# Tuning a minibinder against an HPt domain

The target is an HPt domain-containing protein from Micrococcaceae.

Target sequence: MDGQDGAGQPYVDPSVLQTLRCELEPDAEYCTVFVNSYIQQLPRRLDRLRHAVEAMDVDAAMDAVLSVKTSSMMVGAAYLSRLADELETILKHLESHPEAVPAQPPRIQLALLESMDACTDQTVAGLSAAAAA

Starting binder: MSEEEAFEMLKSLYISIFGGEEAQMEVFDKYLKEAVKEGVSDEEKDRMVDEFFEEIGEKDPRKKRFVKMLLRMLVKEAAKQ

Predicted complex (target, then binder):
């Protein structure tokens, strides 16, 4: 039960998948397919985001972070969605001020990426449990 | 989230779950790119999904219902912009 201790935030909002399962009846098996698709794609989405941030490619990073944010929100991965939202806010500022884009990624962006990587296992565990209920 | 981002997310989810044969994706683009746009009613969205599935020859009502639900979720999220 360590999935919520470090940040004080639940990693997964189980009500999201509960609602989806109810709406999909009698085809609730698609809820599991939806969750598994997210889990399978999450490493690639995070890897794409990391490469774009490390390259200071603001346009690519905006694309990648929106993909993480939206997919996380739709499955109920609330903590990842919030981290992505924080990073999106920073990137929107750089979009508006391209002359301020630094040569190397700022520490805050790297810390957000690290936080996303660190919560992945607990996020997957929470989603798997929510989909099975 | 913009209309274009909502469409691309719908397409990415569709391909991940059902696969993305090239000819079917051309038909997907034709019908469902319009379905995400502002001002398209829920009845029109449902009809566009039905037309997509009819044109590709897919009759499974479970797939239709799932895609209709995803479309509504994504459009709702895009409207918060």
């Amino acid at each position: 039960m360590d999935g919520q201790d470090g940040a004080g935030q639940p990693y997964v909002d189980p009500s999201v998948l509960q609602t989806l399962r109810c709406e999909l009846e009698p085809d609730a098996e698609y809820c599991t397919v939806f969750v598994n698709s997210y889990i399978q794609q999450l490493p690639r989405r995070l890897d794409r985001l990391r490469h774009a941030v490390e390259a200071m490619d603001v346009d690519a990073a905006m694309d990648a972070v929106l993909s993480v944010k939206t997919s996380s929100m739709m499955v109920g991965a609330a903590y990842l969605s919030r981290l992505a939202d924080e990073l999106e806010t920073i990137l929107k500022h750089l979009e508006s001020h391209p002359e301020a884009v630094p040569a190397q990624p700022p520490r805050i962006q790297l810390a957000l990426l690290e936080s996303m990587d660190a919560c992945t296992d607990q996020t997957v565990a929470g989603l798997s449990a929510a989909a099975a209920a | 989230m913009s209309e274009e981002e909502a469409f691309e997310m719908l397409k990415s989810l569709y391909i991940s779950i059902f696969g993305g044969e090239e000819a079917q994706m051309e038909v997907f683009d034709k019908y469902l790119k319009e379905a995400v746009k502002e001002g398209v009613s829920d009845e029109e969205k449902d009809r566009m999904v039905d037309e997509f599935f009819e044109e590709i020859g897919e009759k499974d009502p479970r797939k239709k219902r799932f895609v209709k639900m995803l479309l509504r979720m994504l459009v709702k999220e895009a409207a918060k912009q």

Every structure here is a computer model, and every effect on binding is predicted from those models rather than measured.

## M9I/F66L

What happens with M9I in the binder's first helix and F66L in its fourth? The modelled interaction gets weaker, so the starting design remains our reference, the best design so far.

Binder M9 lies against target S67 and T70, while binder F66 sits among target L24, Y30 and F34. Both replacements are hydrophobic but have less reach. The mutant cannot be placed reliably on the target, so its contacts are unknown.

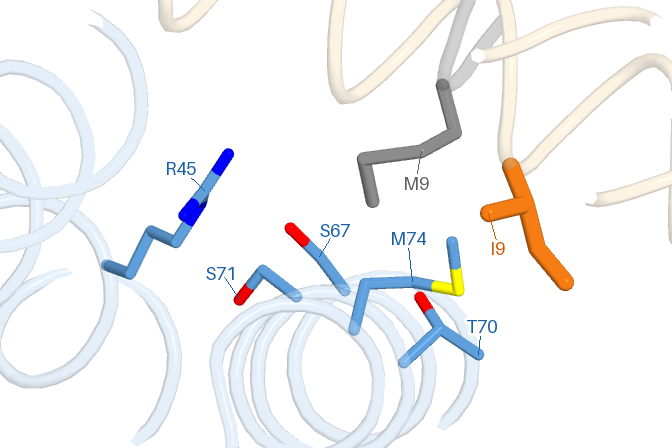
M9I near target S67, T70 and S71, with the old side chain in gray, the new one in orange and target residues in blue. In every panel, a dashed line is a polar contact in that particular model; the text counts only contacts that most of the models share.

## M9L/R62K/R65N/E77K

How does M9L fare alongside R62K, R65N and E77K in helix 4? This combination weakens the modelled interaction.

In the reference, binder R62 and R65 form salt bridges with target E29 and D27, respectively, and binder E77 rests on target M73. Lysine keeps the charge at 62, but asparagine removes it at 65. That may matter beside an acidic loop, though no dependable pose confirms it.

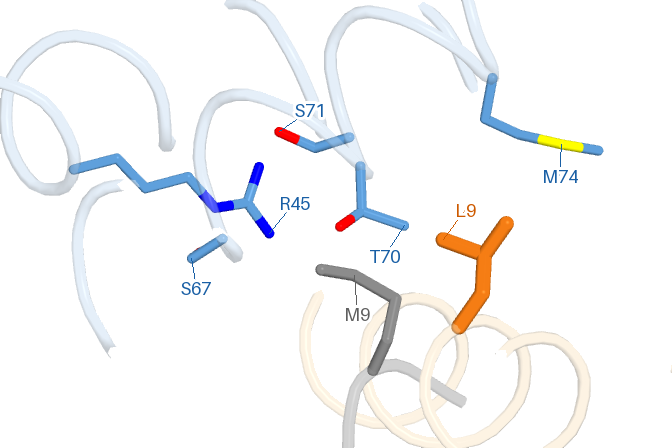
M9L beside target S67, T70 and M74.

## E5V/D60K/L70W/L74F

What if E5V and D60K remove acids at the interface's edge while L70W and L74F add rings to helix 4? The modelled interaction again gets weaker.

Binder E5 and D60 only graze the target, whereas binder L70 meets target F34 and binder L74 meets target M74. Bulkier side chains might crowd that patch, but the mutant's placement is uncertain.

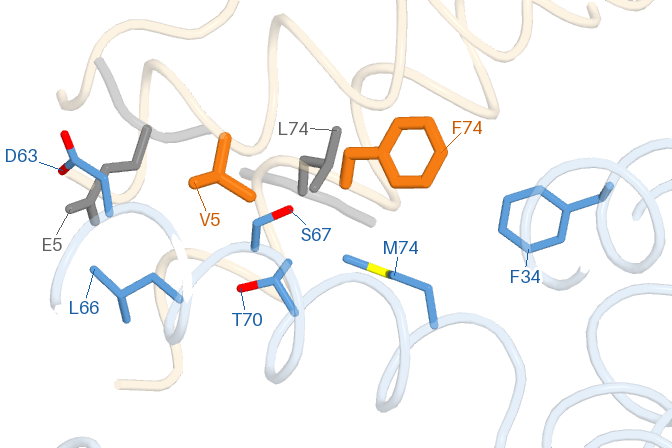
E5V and L74F with target F34, L66, T70 and M74.

## R65Q/M73F

And R65Q with M73F, both in helix 4? The result is a weaker modelled interaction.

Glutamine cannot keep binder R65's salt bridge to target D27, and phenylalanine replaces a flexible methionine that touches target M74. With no trustworthy pose and both substitutions made together, we cannot assign the cost.

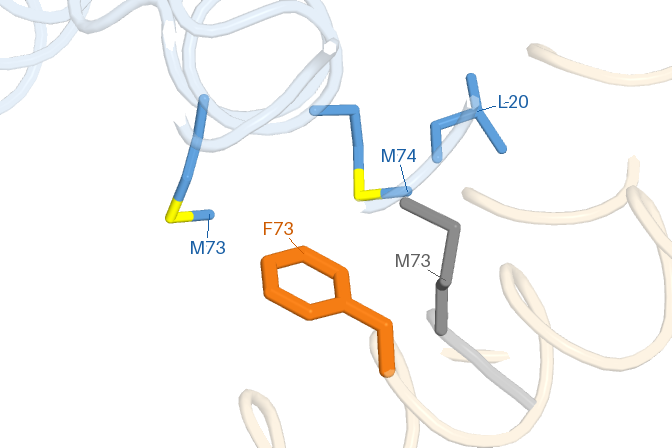
Binder M73F with target L20, M73 and M74.

## E5K/S16L/Q24E/F66L

Where do E5K, S16L, Q24E and F66L take us? They weaken the modelled interaction, and the starting design stays.

Binder S16 hydrogen-bonds to target S37 and Q41, which a leucine side chain cannot do. That is a plausible loss, although the mutant has no well-defined pose. Binder Q24, in helix 2, has no consistent target contact to lose.

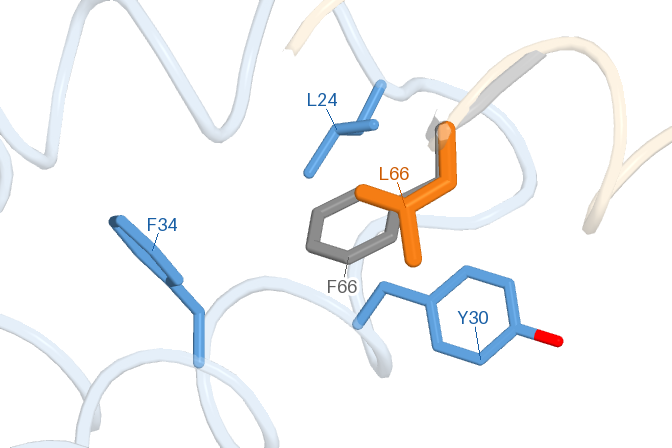
F66L overlaid on the reference pose, near target L24, Y30 and F34.

## S12E/M48I/M69Y

What do you expect from S12E, M48I and M69Y, in helices 1, 3 and 4? The modelled interaction gets stronger, and all three substitutions enter the reference.

Binder S12 only brushes target Q41 and R45, but the longer, negatively charged E12 forms salt bridges with target R44 and R45. Binder Y69 keeps methionine's contact with target L20 and exchanges target L24 for E23. Position 48 stays out of steady contact, and the salt bridge to target D27 passes from binder R65 to R62. Pairing an acid with the target's arginines is the likeliest explanation, though it is not tested alone.

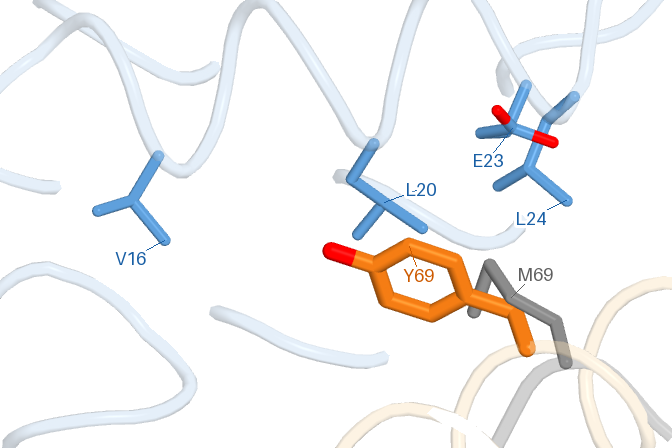
M69Y beside target V16, L20, E23 and L24.

## E12Q/F18Y/F66M/E77V

How does this new reference respond to E12Q, F18Y, F66M and E77V? Its modelled interaction becomes much weaker.

Glutamine has roughly glutamate's shape but no charge for the salt bridges at 12. Methionine at 66 also removes a ring nestled among target L20, L24, Y30 and F34. Either could hurt, as could the other substitutions; no reliable complex emerges to help us choose.

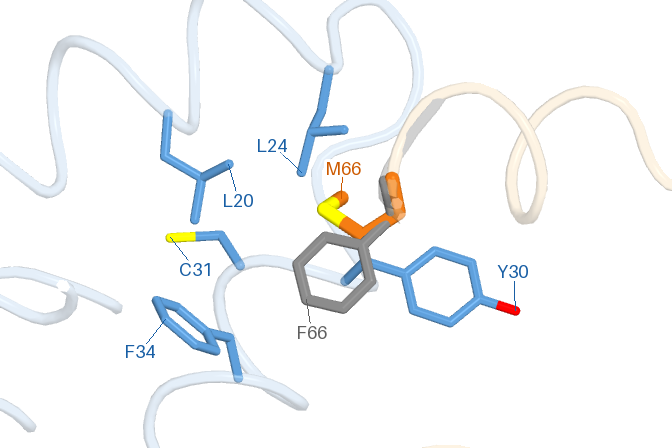
F66M superimposed on the reference pose, with target L20, L24, Y30 and F34.

## M9I/I17V

What comes of M9I and I17V, two conservative substitutions in helix 1? The modelled interaction gets much stronger, and both are carried forward.

Binder position 9 moves from target S67 and S71 to L66 and T70. Valine at 17, one carbon smaller than isoleucine, keeps target F34 and trades V33 for Y30. New hydrogen bonds link binder E12 to target S67, the backbone of binder S16 to target S37, and binder R65 to the backbone of target L24.

Some contacts go: binder M1 with target T70, binder L13 with target F34, and binder E12's salt bridge to target R44. Such widespread changes suggest that the binder settles differently. M9I also appeared in a losing mutant, so its companions evidently matter.

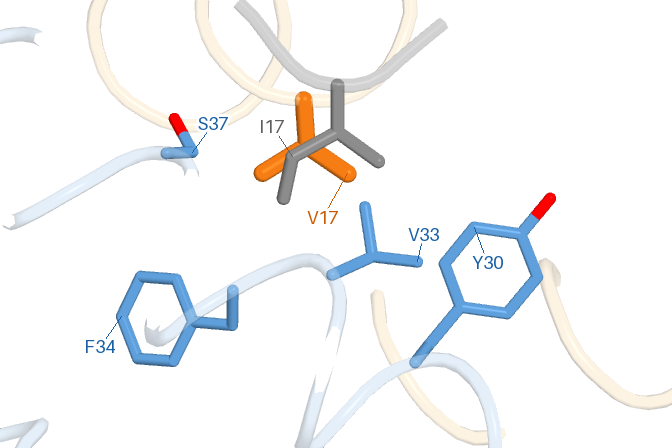
I17V among target Y30, V33, F34 and S37.

## L70M/M73F

Do L70M and M73F, about a turn apart in helix 4, shift the balance? The modelled interaction is essentially unchanged, and neither is kept.

Binder F73 reaches target M73 as well as M74, but binder M70 gives up target F34. Binder L13 and Y69 pick up contact with target M74 while binder L74 loses it. These hydrophobic gains and losses may simply cancel.

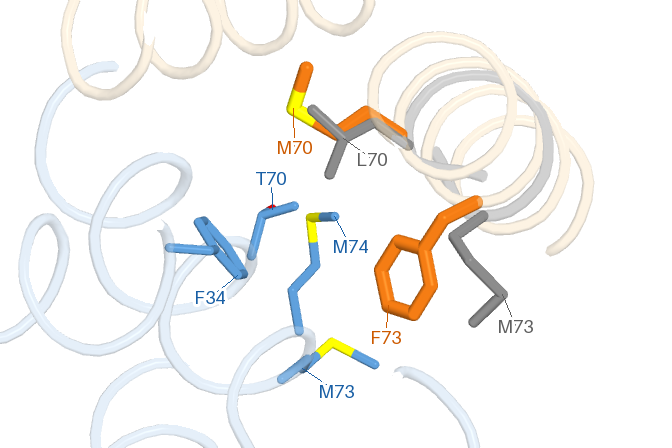
Binder L70M and M73F with target F34, T70, M73 and M74.

## K63R/F66Q/L70F/E77Q

What about K63R, F66Q, L70F and E77Q, all along helix 4? Together they greatly weaken the modelled interaction.

Binder F66 and L70 cover a patch made of target L24, Y30, F34 and M74. Polar glutamine at 66 probably suits it poorly, and a ring at 70 may crowd it. This is inference, since the mutant's position is unresolved.

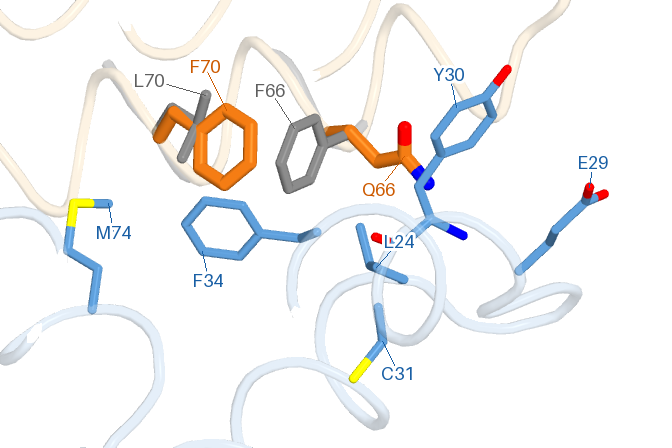
F66Q and L70F laid onto the reference pose, near target L24, Y30, F34 and M74.

## E5D/L13F/F66R/L74P

Suppose we make E5D, L13F, F66R and L74P: what follows? A much weaker modelled interaction, with no convincing pose.

Arginine at 66 brings a charge to that same hydrophobic patch. Proline replaces binder L74, which touches target M74, and may distort helix 4 because it cannot donate a backbone hydrogen bond. Both are reasonable suspects, without clearing the other two.

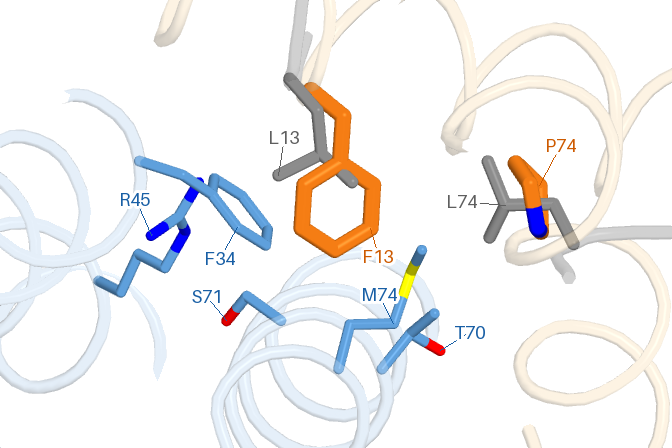
L13F and L74P placed on the reference pose, with target F34, R45, T70 and M74.

## V17Q/Y69L

Which way do V17Q and Y69L, in helices 1 and 4, move the design? The modelled interaction gets much weaker.

Binder Q17 still touches target F34 but loses Y30, while binder L69 keeps tyrosine's partners, target L20 and E23. Binder S16 loses a hydrogen bond to target S37, and binder R65 loses packing against target L24 and a hydrogen bond to the backbone of target E25. New salt bridges, from binder E12 to target R48 and binder R65 to target D27, do not compensate. A longer, polar residue at 17 may upset the fit, though Y69L could contribute.

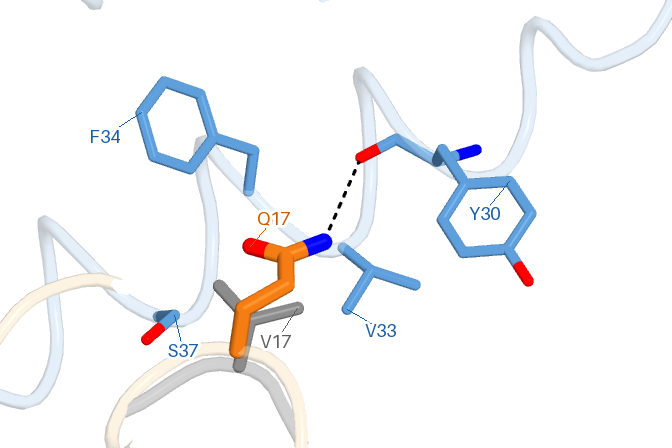
V17Q with target Y30, V33, F34 and S37.

## E5L/L13R/F18I/E77R

How would you judge E5L, L13R and F18I in helix 1, together with E77R? The modelled interaction weakens sharply.

Binder L13 lies at the fringe of target F34, R45, S71 and M74, so arginine there would face hydrophobic groups and a like charge. Isoleucine at 18 removes the ring that meets target Y30. Lacking a credible pose, we can only propose these as causes.

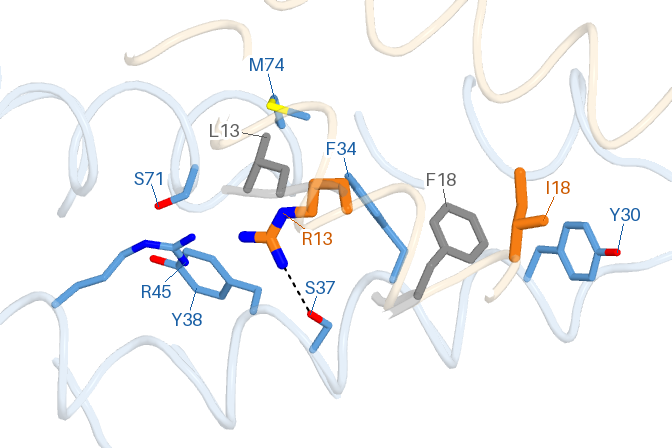
L13R and F18I near target Y30, F34, R45 and M74.

## E5Q/S16D/F66L/M73F

What do E5Q, S16D, F66L and M73F do together? They strengthen the modelled interaction, and this mutant becomes the reference.

Binder D16 keeps the backbone hydrogen bond to target S37 and replaces serine's side-chain bond with contact to target Q41 and salt bridges to R44 and R45. Binder E12 adds bridges to target R44 and R48. Binder Q5 stays against target L66, and binder M1 takes over target T70 from binder I9.

In helix 4, binder L66 retains target Y30 and F34 but not L24, while binder F73 spans target M73 and M74. Neither F66L nor M73F belonged to an earlier improvement, which points toward the added charge pairing without isolating it.

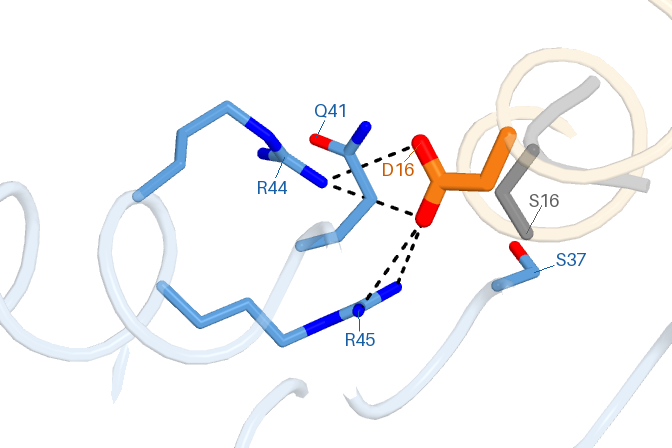
S16D with target S37, Q41, R44 and R45.

## F18Y/D60N

What is the effect of F18Y in helix 1 with D60N in a loop? The modelled interaction gets weaker, and the reference stands.

Binder F18 sits against target Y30, but Y18 hardly reaches it, and binder L66 loses that ring too. Position 60 remains marginal. Binder R65 exchanges hydrogen bonds to the backbone of target L24 and D27 for a salt bridge with D27. The added hydroxyl may disturb packing around target Y30, although the lost charge at 60 could also matter.

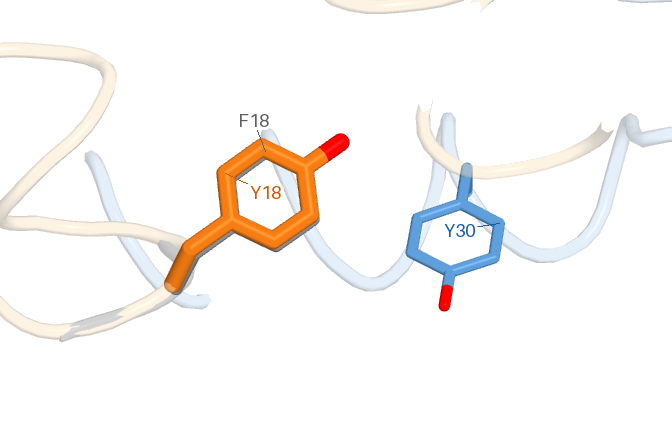
F18Y beside target Y30.

## R65W/E77V

How does helix 4 take R65W and E77V? The modelled interaction comes out much weaker, so neither is retained.

Binder R65 hydrogen-bonds to the backbone of target L24, E25 and D27. Tryptophan instead lies against target L20, E23 and L24 without those bonds, and binder V77 only skims target M73. Binder F18 and L66 lose target Y30, and binder L13 loses target F34, although binder D60 gains a hydrogen bond to target Y30. Arginine's ability to grip the loop backbone is plausibly worth more than a large ring's surface.

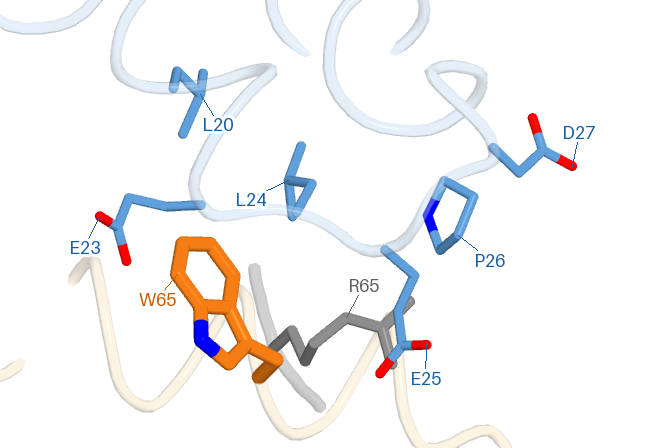
R65W near target L20, E23, L24, E25 and D27.

## The design with E5Q/M9I/S12E/S16D/I17V/M48I/F66L/M69Y/M73F

The best design combines S12E/M48I/M69Y, M9I/I17V and E5Q/S16D/F66L/M73F. Its interface is confidently predicted, and its modelled interaction is much stronger than the starting binder's.

Its sequence: MSEEQAFEILKELYIDVFGGEEAQMEVFDKYLKEAVKEGVSDEEKDRIVDEFFEEIGEKDPRKKRLVKYLLRFLVKEAAKQ

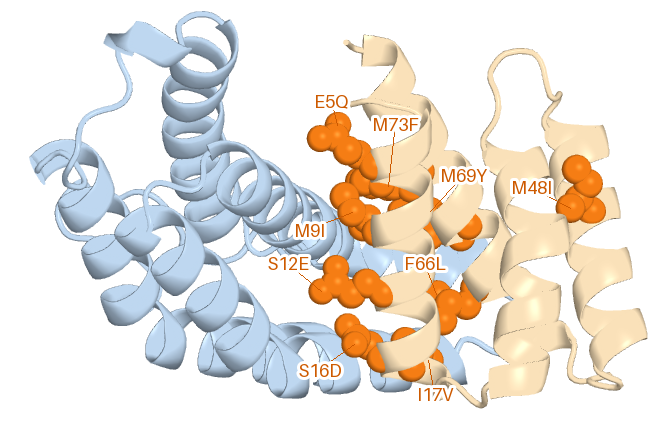
The whole complex, with the target in pale blue, the binder in pale orange and side chains that differ from the start as orange spheres.

So what does this target want? The predictions favor acids at binder positions 12 and 16, facing the basic patch of target R44, R45 and R48. They also favor keeping binder R62 by target D27 and E29, and binder R65 against the target's loop backbone.

Hydrophobic residues carry much of the rest. The favored binder has compact I9 near target L66 and S67, with V17, F18 and leucine or phenylalanine at 66 around target Y30 and F34. Binder L13, L70, F73 and L74 gather around target M74, and binder Y69 covers target L20 and E23.

Because substitutions always came in groups, the warnings are tentative. The predictions argue against polar or charged residues at binder positions 13, 17 and 66, neutralizing E12, replacing F18, R65 or E77, and putting proline in helix 4. They favor new salt bridges where the neighboring hydrophobic fit and backbone hydrogen bonds largely survive.